# Side-chain swaps in a nanobody against ribonuclease VapC

The target, ribonuclease VapC: MVKALFDTNILIDYLGGVESARTELGRYDYRAISTISWMEVLVGTSSHDEAAMRAWLSSFDVIALDEAVANRAVTIRQERRIRLPDAIVWASAQVNGLLLVSRNTKDFPATEPGVRVPYQI

The starting nanobody, numbered sequentially along its chain: QVQLQESGGGSVQAGGSLRLSCVASGSSILFARTDWYRQAPGKQRELVAGISFLGYTRYGDFVKGRFTISRDNAKNTVYLQMDSLKPEDTAVYYCAAEDILNFPDDETYWGHGTQVTVSS

The predicted pose of the binder on its target:
Amino acid sequence: MVKALFDTNILIDYLGGVESARTELGRYDYRAISTISWMEVLVGTSSHDEAAMRAWLSSFDVIALDEAVANRAVTIRQERRIRLPDAIVWASAQVNGLLLVSRNTKDFPATEPGVRVPYQI
Amino acid sequence: QVQLQESGGGSVQAGGSLRLSCVASGSSILFARTDWYRQAPGKQRELVAGISFLGYTRYGDFVKGRFTISRDNAKNTVYLQMDSLKPEDTAVYYCAAEDILNFPDDETYWGHGTQVTVSS
Repeated sequence: MVKALFDTNILIDYLGGVESARTELGRYDYRAISTISWMEVLVGTSSHDEAAMRAWLSSFDVIALDEAVANRAVTIRQERRIRLPDAIVWASAQVNGLLLVSRNTKDFPATEPGVRVPYQI
Repeated sequence: QVQLQESGGGSVQAGGSLRLSCVASGSSILFARTDWYRQAPGKQRELVAGISFLGYTRYGDFVKGRFTISRDNAKNTVYLQMDSLKPEDTAVYYCAAEDILNFPDDETYWGHGTQVTVSS
């Protein structure tokens, strides 16, 4: 069973009605997100929707920004010069042996092991 | 339990306008999308318009700019403004919503439908 961690852009696509995002999320029995993605979705959520959005986000395994993830994110940032939030997303997937699913090909090239670029908009 | 109630249907002459409403009621709900479908006698149900949680809209090809979907979150209501109506638009119009919290179990809620009749 492939276990996936979704970048924020996949979550936003689903909330925006993108059918390919809906299909991609449905591929996996185990779905994770980083603490970064959790925060990014909630920052954009109105107070009216907050309780329901928190319930939906808790349906994912939310990977904590613990010491292992933080240390790996530092290394990623140093080696690849990607922004620290994206480094934390990638580190969350790597430390936990998860497939990183994202449309961000600039920071997460499809040629990298453990990176999946599922569709284009 | 979630319930969807359509209103605003009726009879109108070709070239006229109608505004349909879909009101959602029930406990805490979050819809990933809300759609209008229609079904004419002897035909399959077809998508008319949809609006996503973030407000992005989509339309069936036959709409050709004549209909507009919109949402009022404060009233838990989605609207379909139908202008330049044609006899071909005669159908029962259904509101449908996908609750984000039931994904991937894919439970779609449906209203009972509202009749739209467009005479020549």

All structures and binding effects described here are computed predictions; none has been measured.

## Isoleucine in place of Phe53, threonine in place of Arg58

Taken together, these swaps are predicted to disfavor binding strongly relative to the starting design, our first reference. Binder Phe53, in CDR2, lies against target Leu15, Asp49 and Met53, while binder Arg58 has no lasting contact. The mutant cannot be placed reliably on the target. Loss of the ring is a plausible cause, but neither swap is isolated.

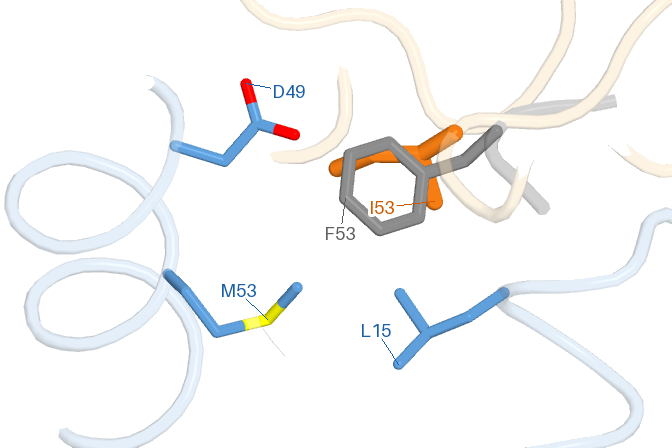
Isoleucine in place of Phe53 beside target Leu15, Asp49 and Met53, with the old side chain gray, the new one orange and target residues blue. In every panel, a dashed line is a polar contact in that particular model; only those that persist from model to model count as bonds in the text.

## Glycine in place of Pro104

The model's output for this CDR3 swap is essentially unaltered binding. Proline rests on target Arg31, whereas glycine only grazes target Arg22. Binder Ile100 gains contacts as Leu30 and Leu101 lose some, so the changes may cancel. The reference keeps proline.

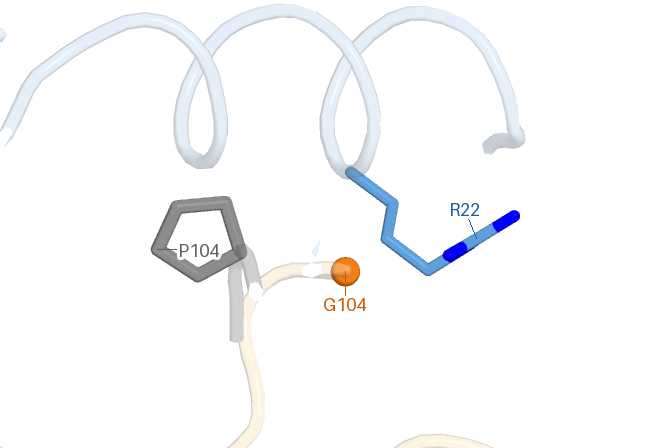
Glycine in place of Pro104 near target Arg22, with the old binder laid onto the new pose.

## Leucine in place of Ala32

If we introduce leucine here in CDR1, we can expect much looser binding. Alanine's methyl group sits against target Tyr14, and with leucine no dependable bound arrangement emerges. The space beside the ring is probably too small for so long a side chain. Alanine stays.

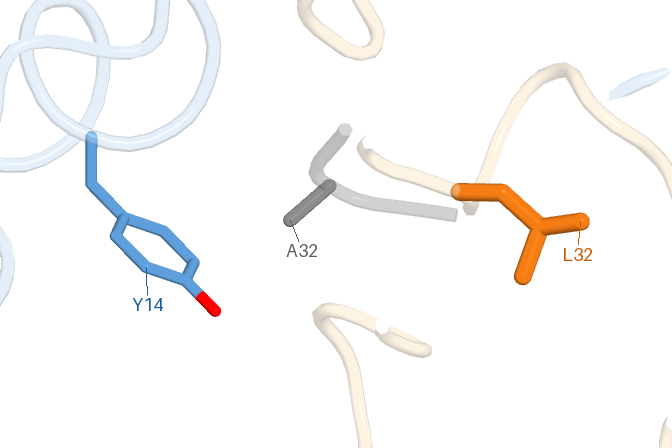
Leucine in place of Ala32 beside target Tyr14, with the mutant laid onto the reference pose.

## Tyrosine in place of Arg33, threonine in place of Ser52, aspartate in place of Phe103

Under these swaps, the predicted interface becomes far weaker. Binder Arg33 forms a salt bridge with target Glu19, binder Ser52 hydrogen-bonds to the backbone of target Gly16, and binder Phe103 covers target Tyr14, Arg22 and Leu25. The mutant's position is uncertain. A carboxylate should suit that largely nonpolar patch poorly, but any of the swaps could contribute, and none is kept.

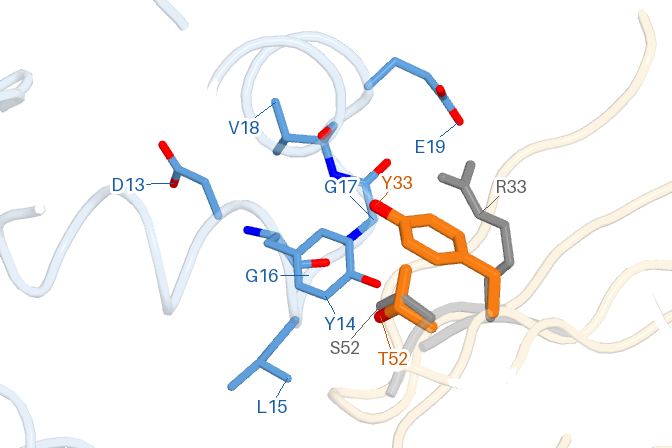
Tyrosine in place of Arg33 and threonine in place of Ser52, laid onto the reference pose beside target Asp13 through Glu19.

## Tyrosine in place of Leu101

Taken on its own, this CDR3 swap appears in the model to disfavor binding strongly. Leucine meets Ala55 and Trp56 on a target helix. Tyrosine's hydroxyl may be hard to accommodate on this nonpolar surface, although there is no trustworthy mutant complex to confirm it. The reference is unchanged.

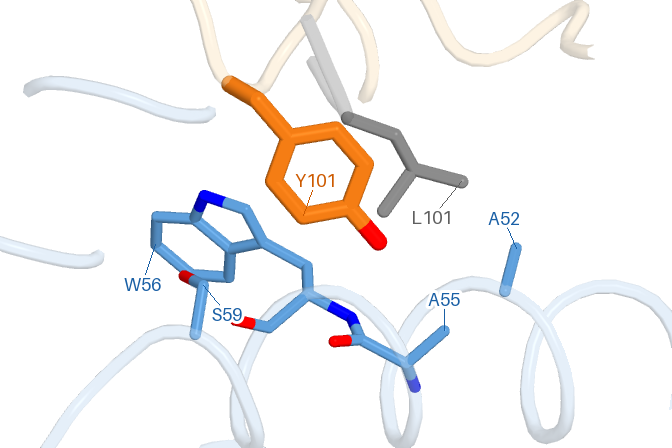
Tyrosine in place of Leu101 near target Ala52, Ala55, Trp56 and Ser59.

## Arginine in place of Leu30

The model's output for arginine at this CDR1 position is impaired binding. Leucine touches target Asp49, Ala52 and Met53. Arginine could in principle pair with the aspartate, yet the mutant finds no convincing placement. A long, charged side chain may fit the nonpolar neighbors badly, and the swap is dropped.

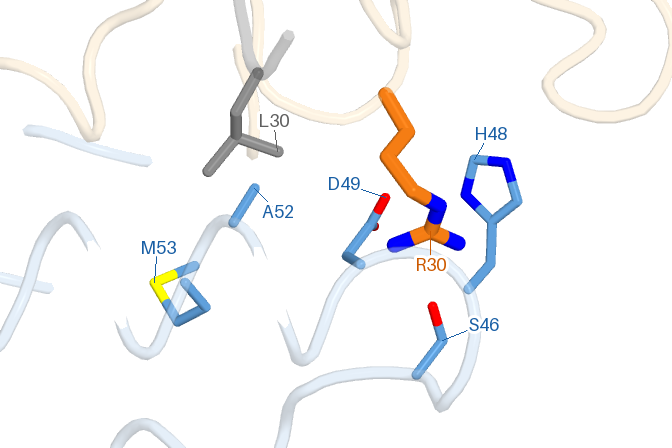
Arginine in place of Leu30, laid onto the reference pose near target Asp49, Ala52 and Met53.

## Phenylalanine in place of Leu54, isoleucine in place of Leu101

If we introduce this pair, the prediction is much looser binding. Binder Leu54, in CDR2, nestles against target Ile12, Leu15 and Gly16, and binder Leu101 against target Ala55 and Trp56. The mutant's contacts cannot be assigned. Both swaps preserve hydrophobicity, which suggests that shape matters at one or both sites. Neither is retained.

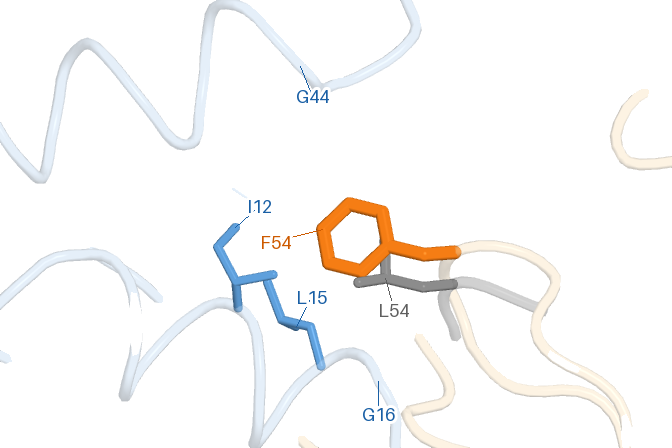
Phenylalanine in place of Leu54 among target Ile12, Leu15, Gly16 and Gly44.

## Tyrosine in place of Phe53

Under this swap, the modelled interface becomes stronger. Tyrosine preserves the packing against target Leu15, Asp49 and Met53, along with the main-chain hydrogen bond to Leu15. It also adds a hydrogen bond to Asp49, the likely source of the gain: the new hydroxyl has a partner waiting. This mutant becomes the reference.

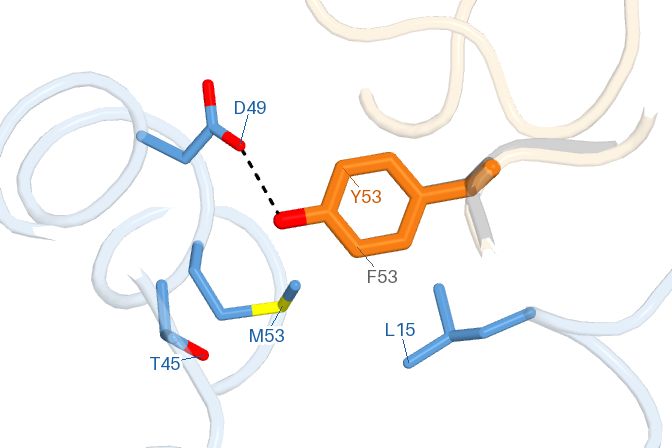
Tyrosine in place of Phe53 with target Leu15, Thr45, Asp49 and Met53.

## Alanine in place of Ser52

Taken on its own, this CDR2 swap is predicted to be about neutral for binding. Alanine still touches target Gly16 but loses serine's hydrogen bond to its backbone. That bond may do little more than repay the cost of shedding water. The reference retains serine.

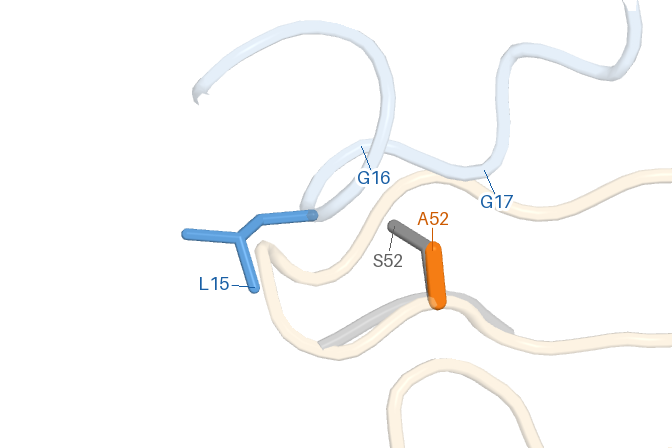
Alanine in place of Ser52 beside target Leu15, Gly16 and Gly17.

## Lysine in place of Leu30 and Glu98, isoleucine in place of Phe103

For this combination, the model returns impaired binding. Binder Lys30 gains a salt bridge to target Asp49. In CDR3, however, Lys98 gives up glutamate's hydrogen bond to target Tyr14 and salt bridge to target Arg22, bringing like charges together. Binder Ile103 keeps target Tyr14 and Leu25 but exchanges Arg22 for Arg31. Repulsion or the missing ring may outweigh the new bridge, and the swaps are set aside.

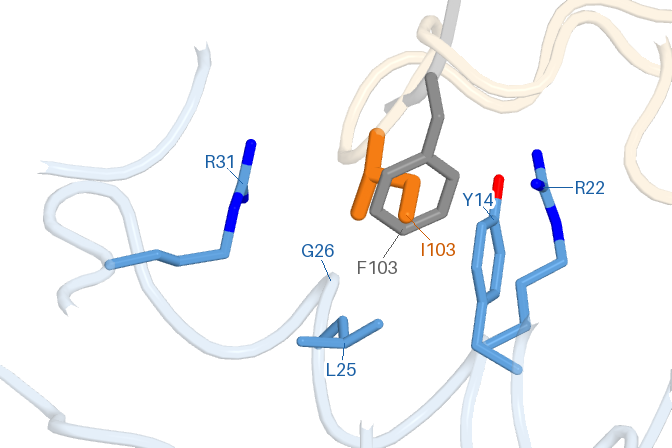
Isoleucine in place of Phe103 near target Tyr14, Arg22, Leu25 and Arg31.

## Alanine in place of Leu30, glutamine in place of Glu98

If we introduce these swaps, we can expect roughly steady binding. Binder residue 30 lets go of target Asp49 and Ala52, and residue 98 of target Tyr14 and Arg22. Binder Phe31 and Leu101 now reach target Asp49 and Ala52, respectively, and may compensate. The salt bridge to Arg22 thus seems dispensable. The reference stands.

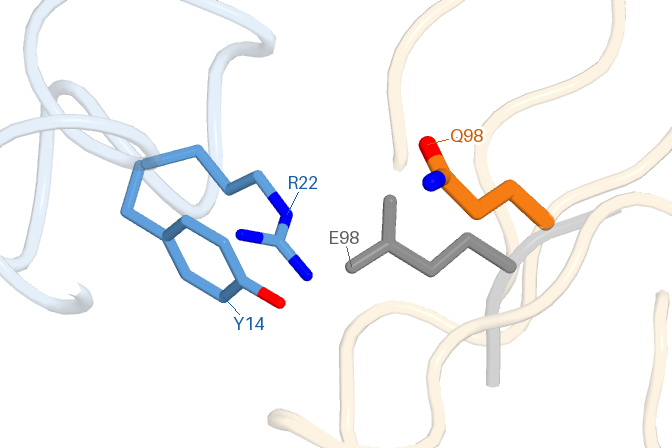
Glutamine in place of Glu98 near target Tyr14 and Arg22.

## Valine in place of Ala32

With valine here, the computed interface becomes stronger. Like alanine, it leans on target Tyr14, while binder Glu98 loses its hydrogen bond to that residue, so the contacts alone do not explain the gain. Valine plausibly fills a space that leucine overfills. It joins Tyr53 in the new reference.

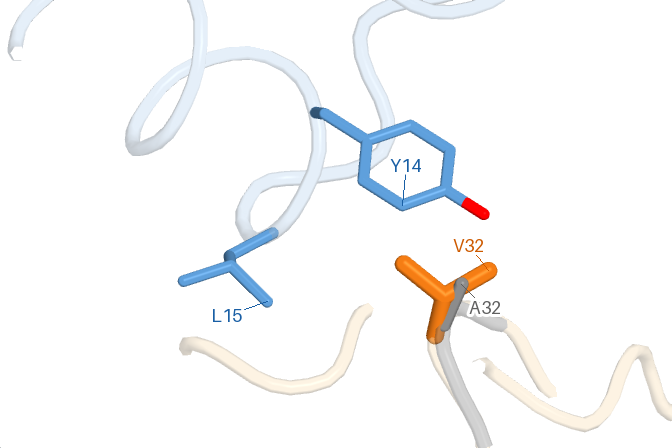
Valine in place of Ala32 beside target Tyr14 and Leu15.

## Isoleucine in place of Leu30

Taken on its own, this swap appears binding-neutral in the model. Isoleucine keeps leucine's contacts with target Asp49 and Ala52 and also reaches Met53. Extra packing here seems to count for little, and the reference keeps leucine.

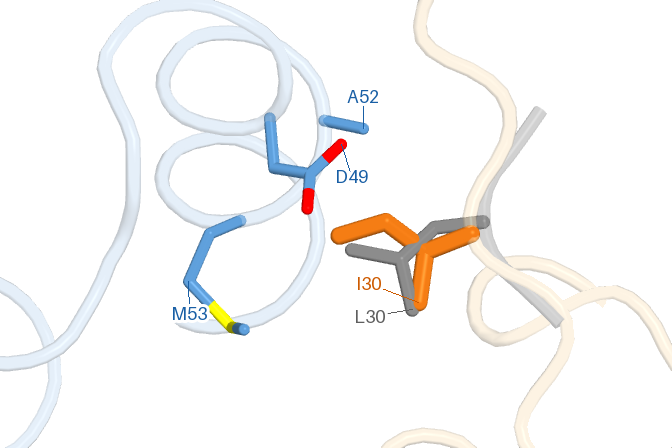
Isoleucine in place of Leu30 with target Asp49, Ala52 and Met53.

## Asparagine in place of Tyr56, phenylalanine in place of Leu101, tyrosine in place of Phe103

The model's output for these swaps is severely impaired binding. Binder Asn56, in CDR2, still touches target Gly16. Binder Phe101 spreads over target Leu15, Ala52, Met53 and Trp56, and binder Tyr103 adds hydrogen bonds to the target backbone at Arg22 and Gly26. Meanwhile, binder Leu30, Val32 and Ile100 lose their respective packing with target Asp49, Tyr14 and Trp56. The new contacts may come at the expense of the overall fit, and the mutant is discarded.

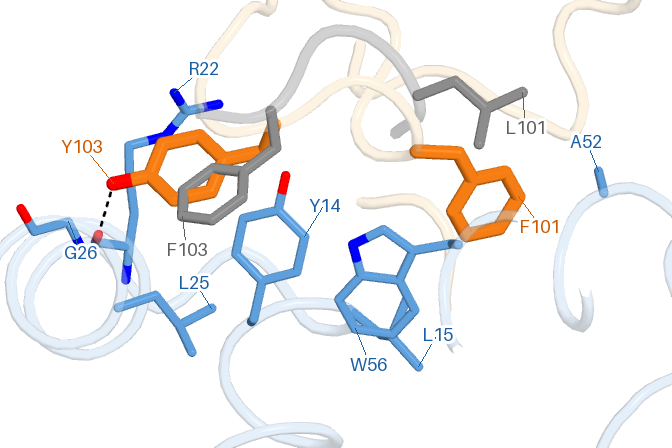
Tyrosine in place of Phe103 and phenylalanine in place of Leu101 near target Tyr14, Arg22, Gly26 and Trp56.

## Isoleucine in place of Leu30, phenylalanine in place of Leu101, tyrosine in place of Phe103

If we introduce this set, the prediction is tighter binding. Binder Ile30 touches target Ala52 and Met53. Target Trp56 now receives packing from binder Phe101, a hydrogen bond from Tyr103 and a backbone hydrogen bond from Ile100, although binder Glu98 loses its salt bridge. This mutant becomes the reference.

The preceding mutant shares both aromatic swaps, and Ile30 alone is neutral. Suspicion for that earlier loss therefore falls on removing binder Tyr56, whose ring may cover target Gly16 better than asparagine can.

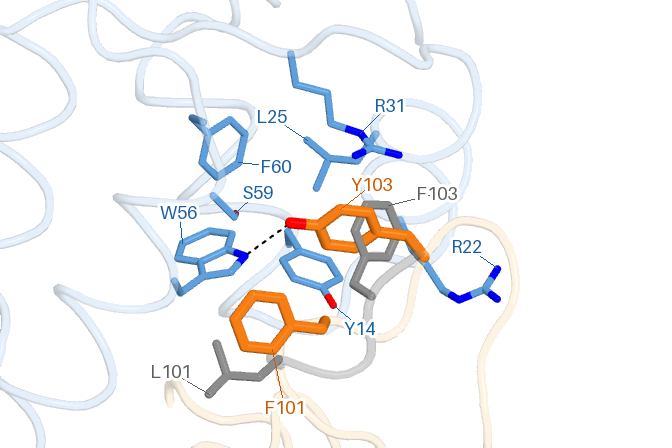
Tyrosine in place of Phe103 and phenylalanine in place of Leu101 near target Tyr14, Leu25, Arg31 and Trp56, with the old binder laid onto the new pose.

## Serine in place of Ile29 and Asp99

Under these swaps, the predicted interface becomes stronger. Binder residue 29, in CDR1, has no persistent target contact before or after. In CDR3, Asp99 only brushes target Tyr14, whereas Ser99 makes a backbone hydrogen bond to it, and binder Asn102 comes to rest on target Arg22. A small, neutral residue may let the loop settle closer, but the credit cannot be divided. Both serines enter the reference.

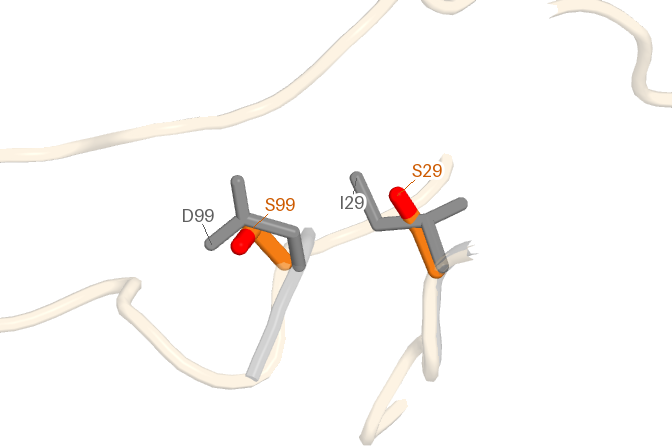
Serine in place of Asp99 and Ile29, with no target residue close enough to be drawn.

## Tryptophan in place of Ser28, lysine in place of Leu54, proline in place of Ile100

Taken together, these swaps are predicted to disfavor binding heavily. Binder Ser28 scarcely reaches target Ala52, but binder Leu54 and Ile100 both press on target Leu15, and Ile100 makes backbone hydrogen bonds to target Tyr14 and Trp56. No credible complex emerges for the mutant. Lysine may bury a charge, proline removes a backbone donor, and tryptophan adds bulk. Any could be responsible, and none is kept.

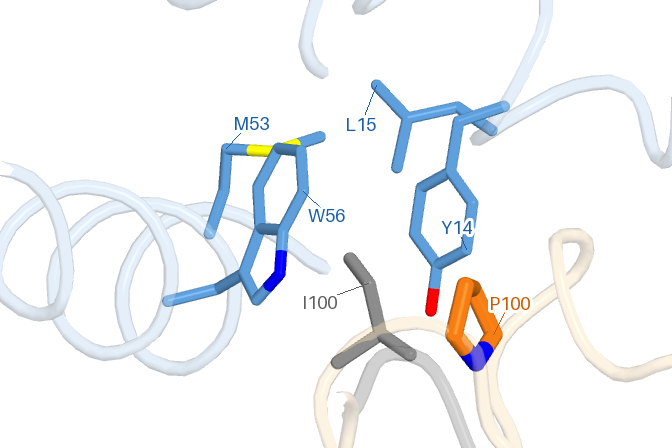
Proline in place of Ile100 among target Tyr14, Leu15, Met53 and Trp56.

## Leucine in place of Phe101

For this return to the starting residue, the model gives impaired binding. Leucine still meets target Trp56, but neighboring binder Ile100 loses its backbone hydrogen bond to that tryptophan. This isolates a benefit of phenylalanine in the present reference, perhaps because its ring holds the loop in position. Phe101 stays.

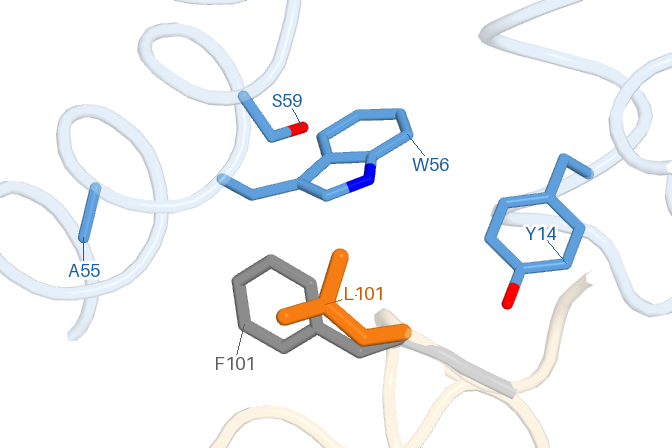
Leucine in place of Phe101 near target Tyr14, Ala55, Trp56 and Ser59.

## The resulting design and the target's preferences

The best design overall carries Ser29, Ile30, Val32, Tyr53, Ser99, Phe101 and Tyr103. It is predicted to bind far better than the starting nanobody, and its interface is modelled with confidence.

Its sequence: QVQLQESGGGSVQAGGSLRLSCVASGSSSIFVRTDWYRQAPGKQRELVAGISYLGYTRYGDFVKGRFTISRDNAKNTVYLQMDSLKPEDTAVYYCAAESIFNYPDDETYWGHGTQVTVSS

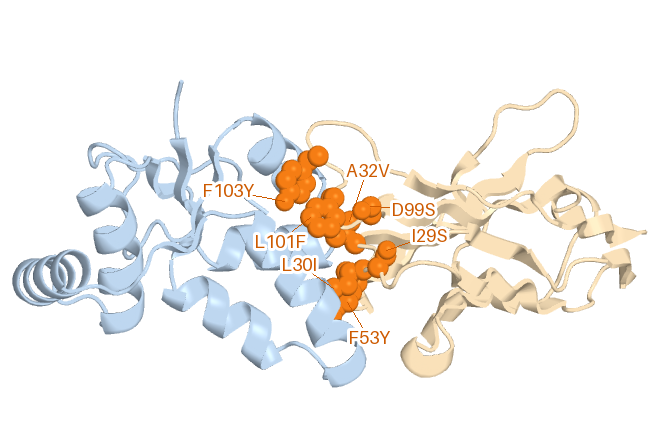
The whole final complex, with the target pale blue, the binder pale orange and side chains that differ from the start as orange spheres.

The predictions favor a binder that fits closely around target Tyr14, Leu15, Gly16 and Trp56. In CDR2, they favor tyrosine at 53, bonded to target Asp49. Combined swaps also suggest keeping binder Leu54 and Tyr56. In CDR1, position 32 does best with compact, branched valine.

In CDR3, the predictions favor phenylalanine at 101 against target Trp56, next to an Ile100 whose backbone can form hydrogen bonds. Binder Tyr103 and Ser99 belong to favorable combinations, as does Ser29, although their separate effects are unknown. Binder positions 30, 52, 98 and 104 tolerate some change.

The predictions argue against leucine at binder position 32, tyrosine at 101 and arginine at 30. Less directly, they discourage losing the ring at 53, placing a charge at 54 or 103, and putting lysine at 98 or proline at 100. Overall, they favor well-sized nonpolar side chains and hydroxyls with ready partners over added salt bridges.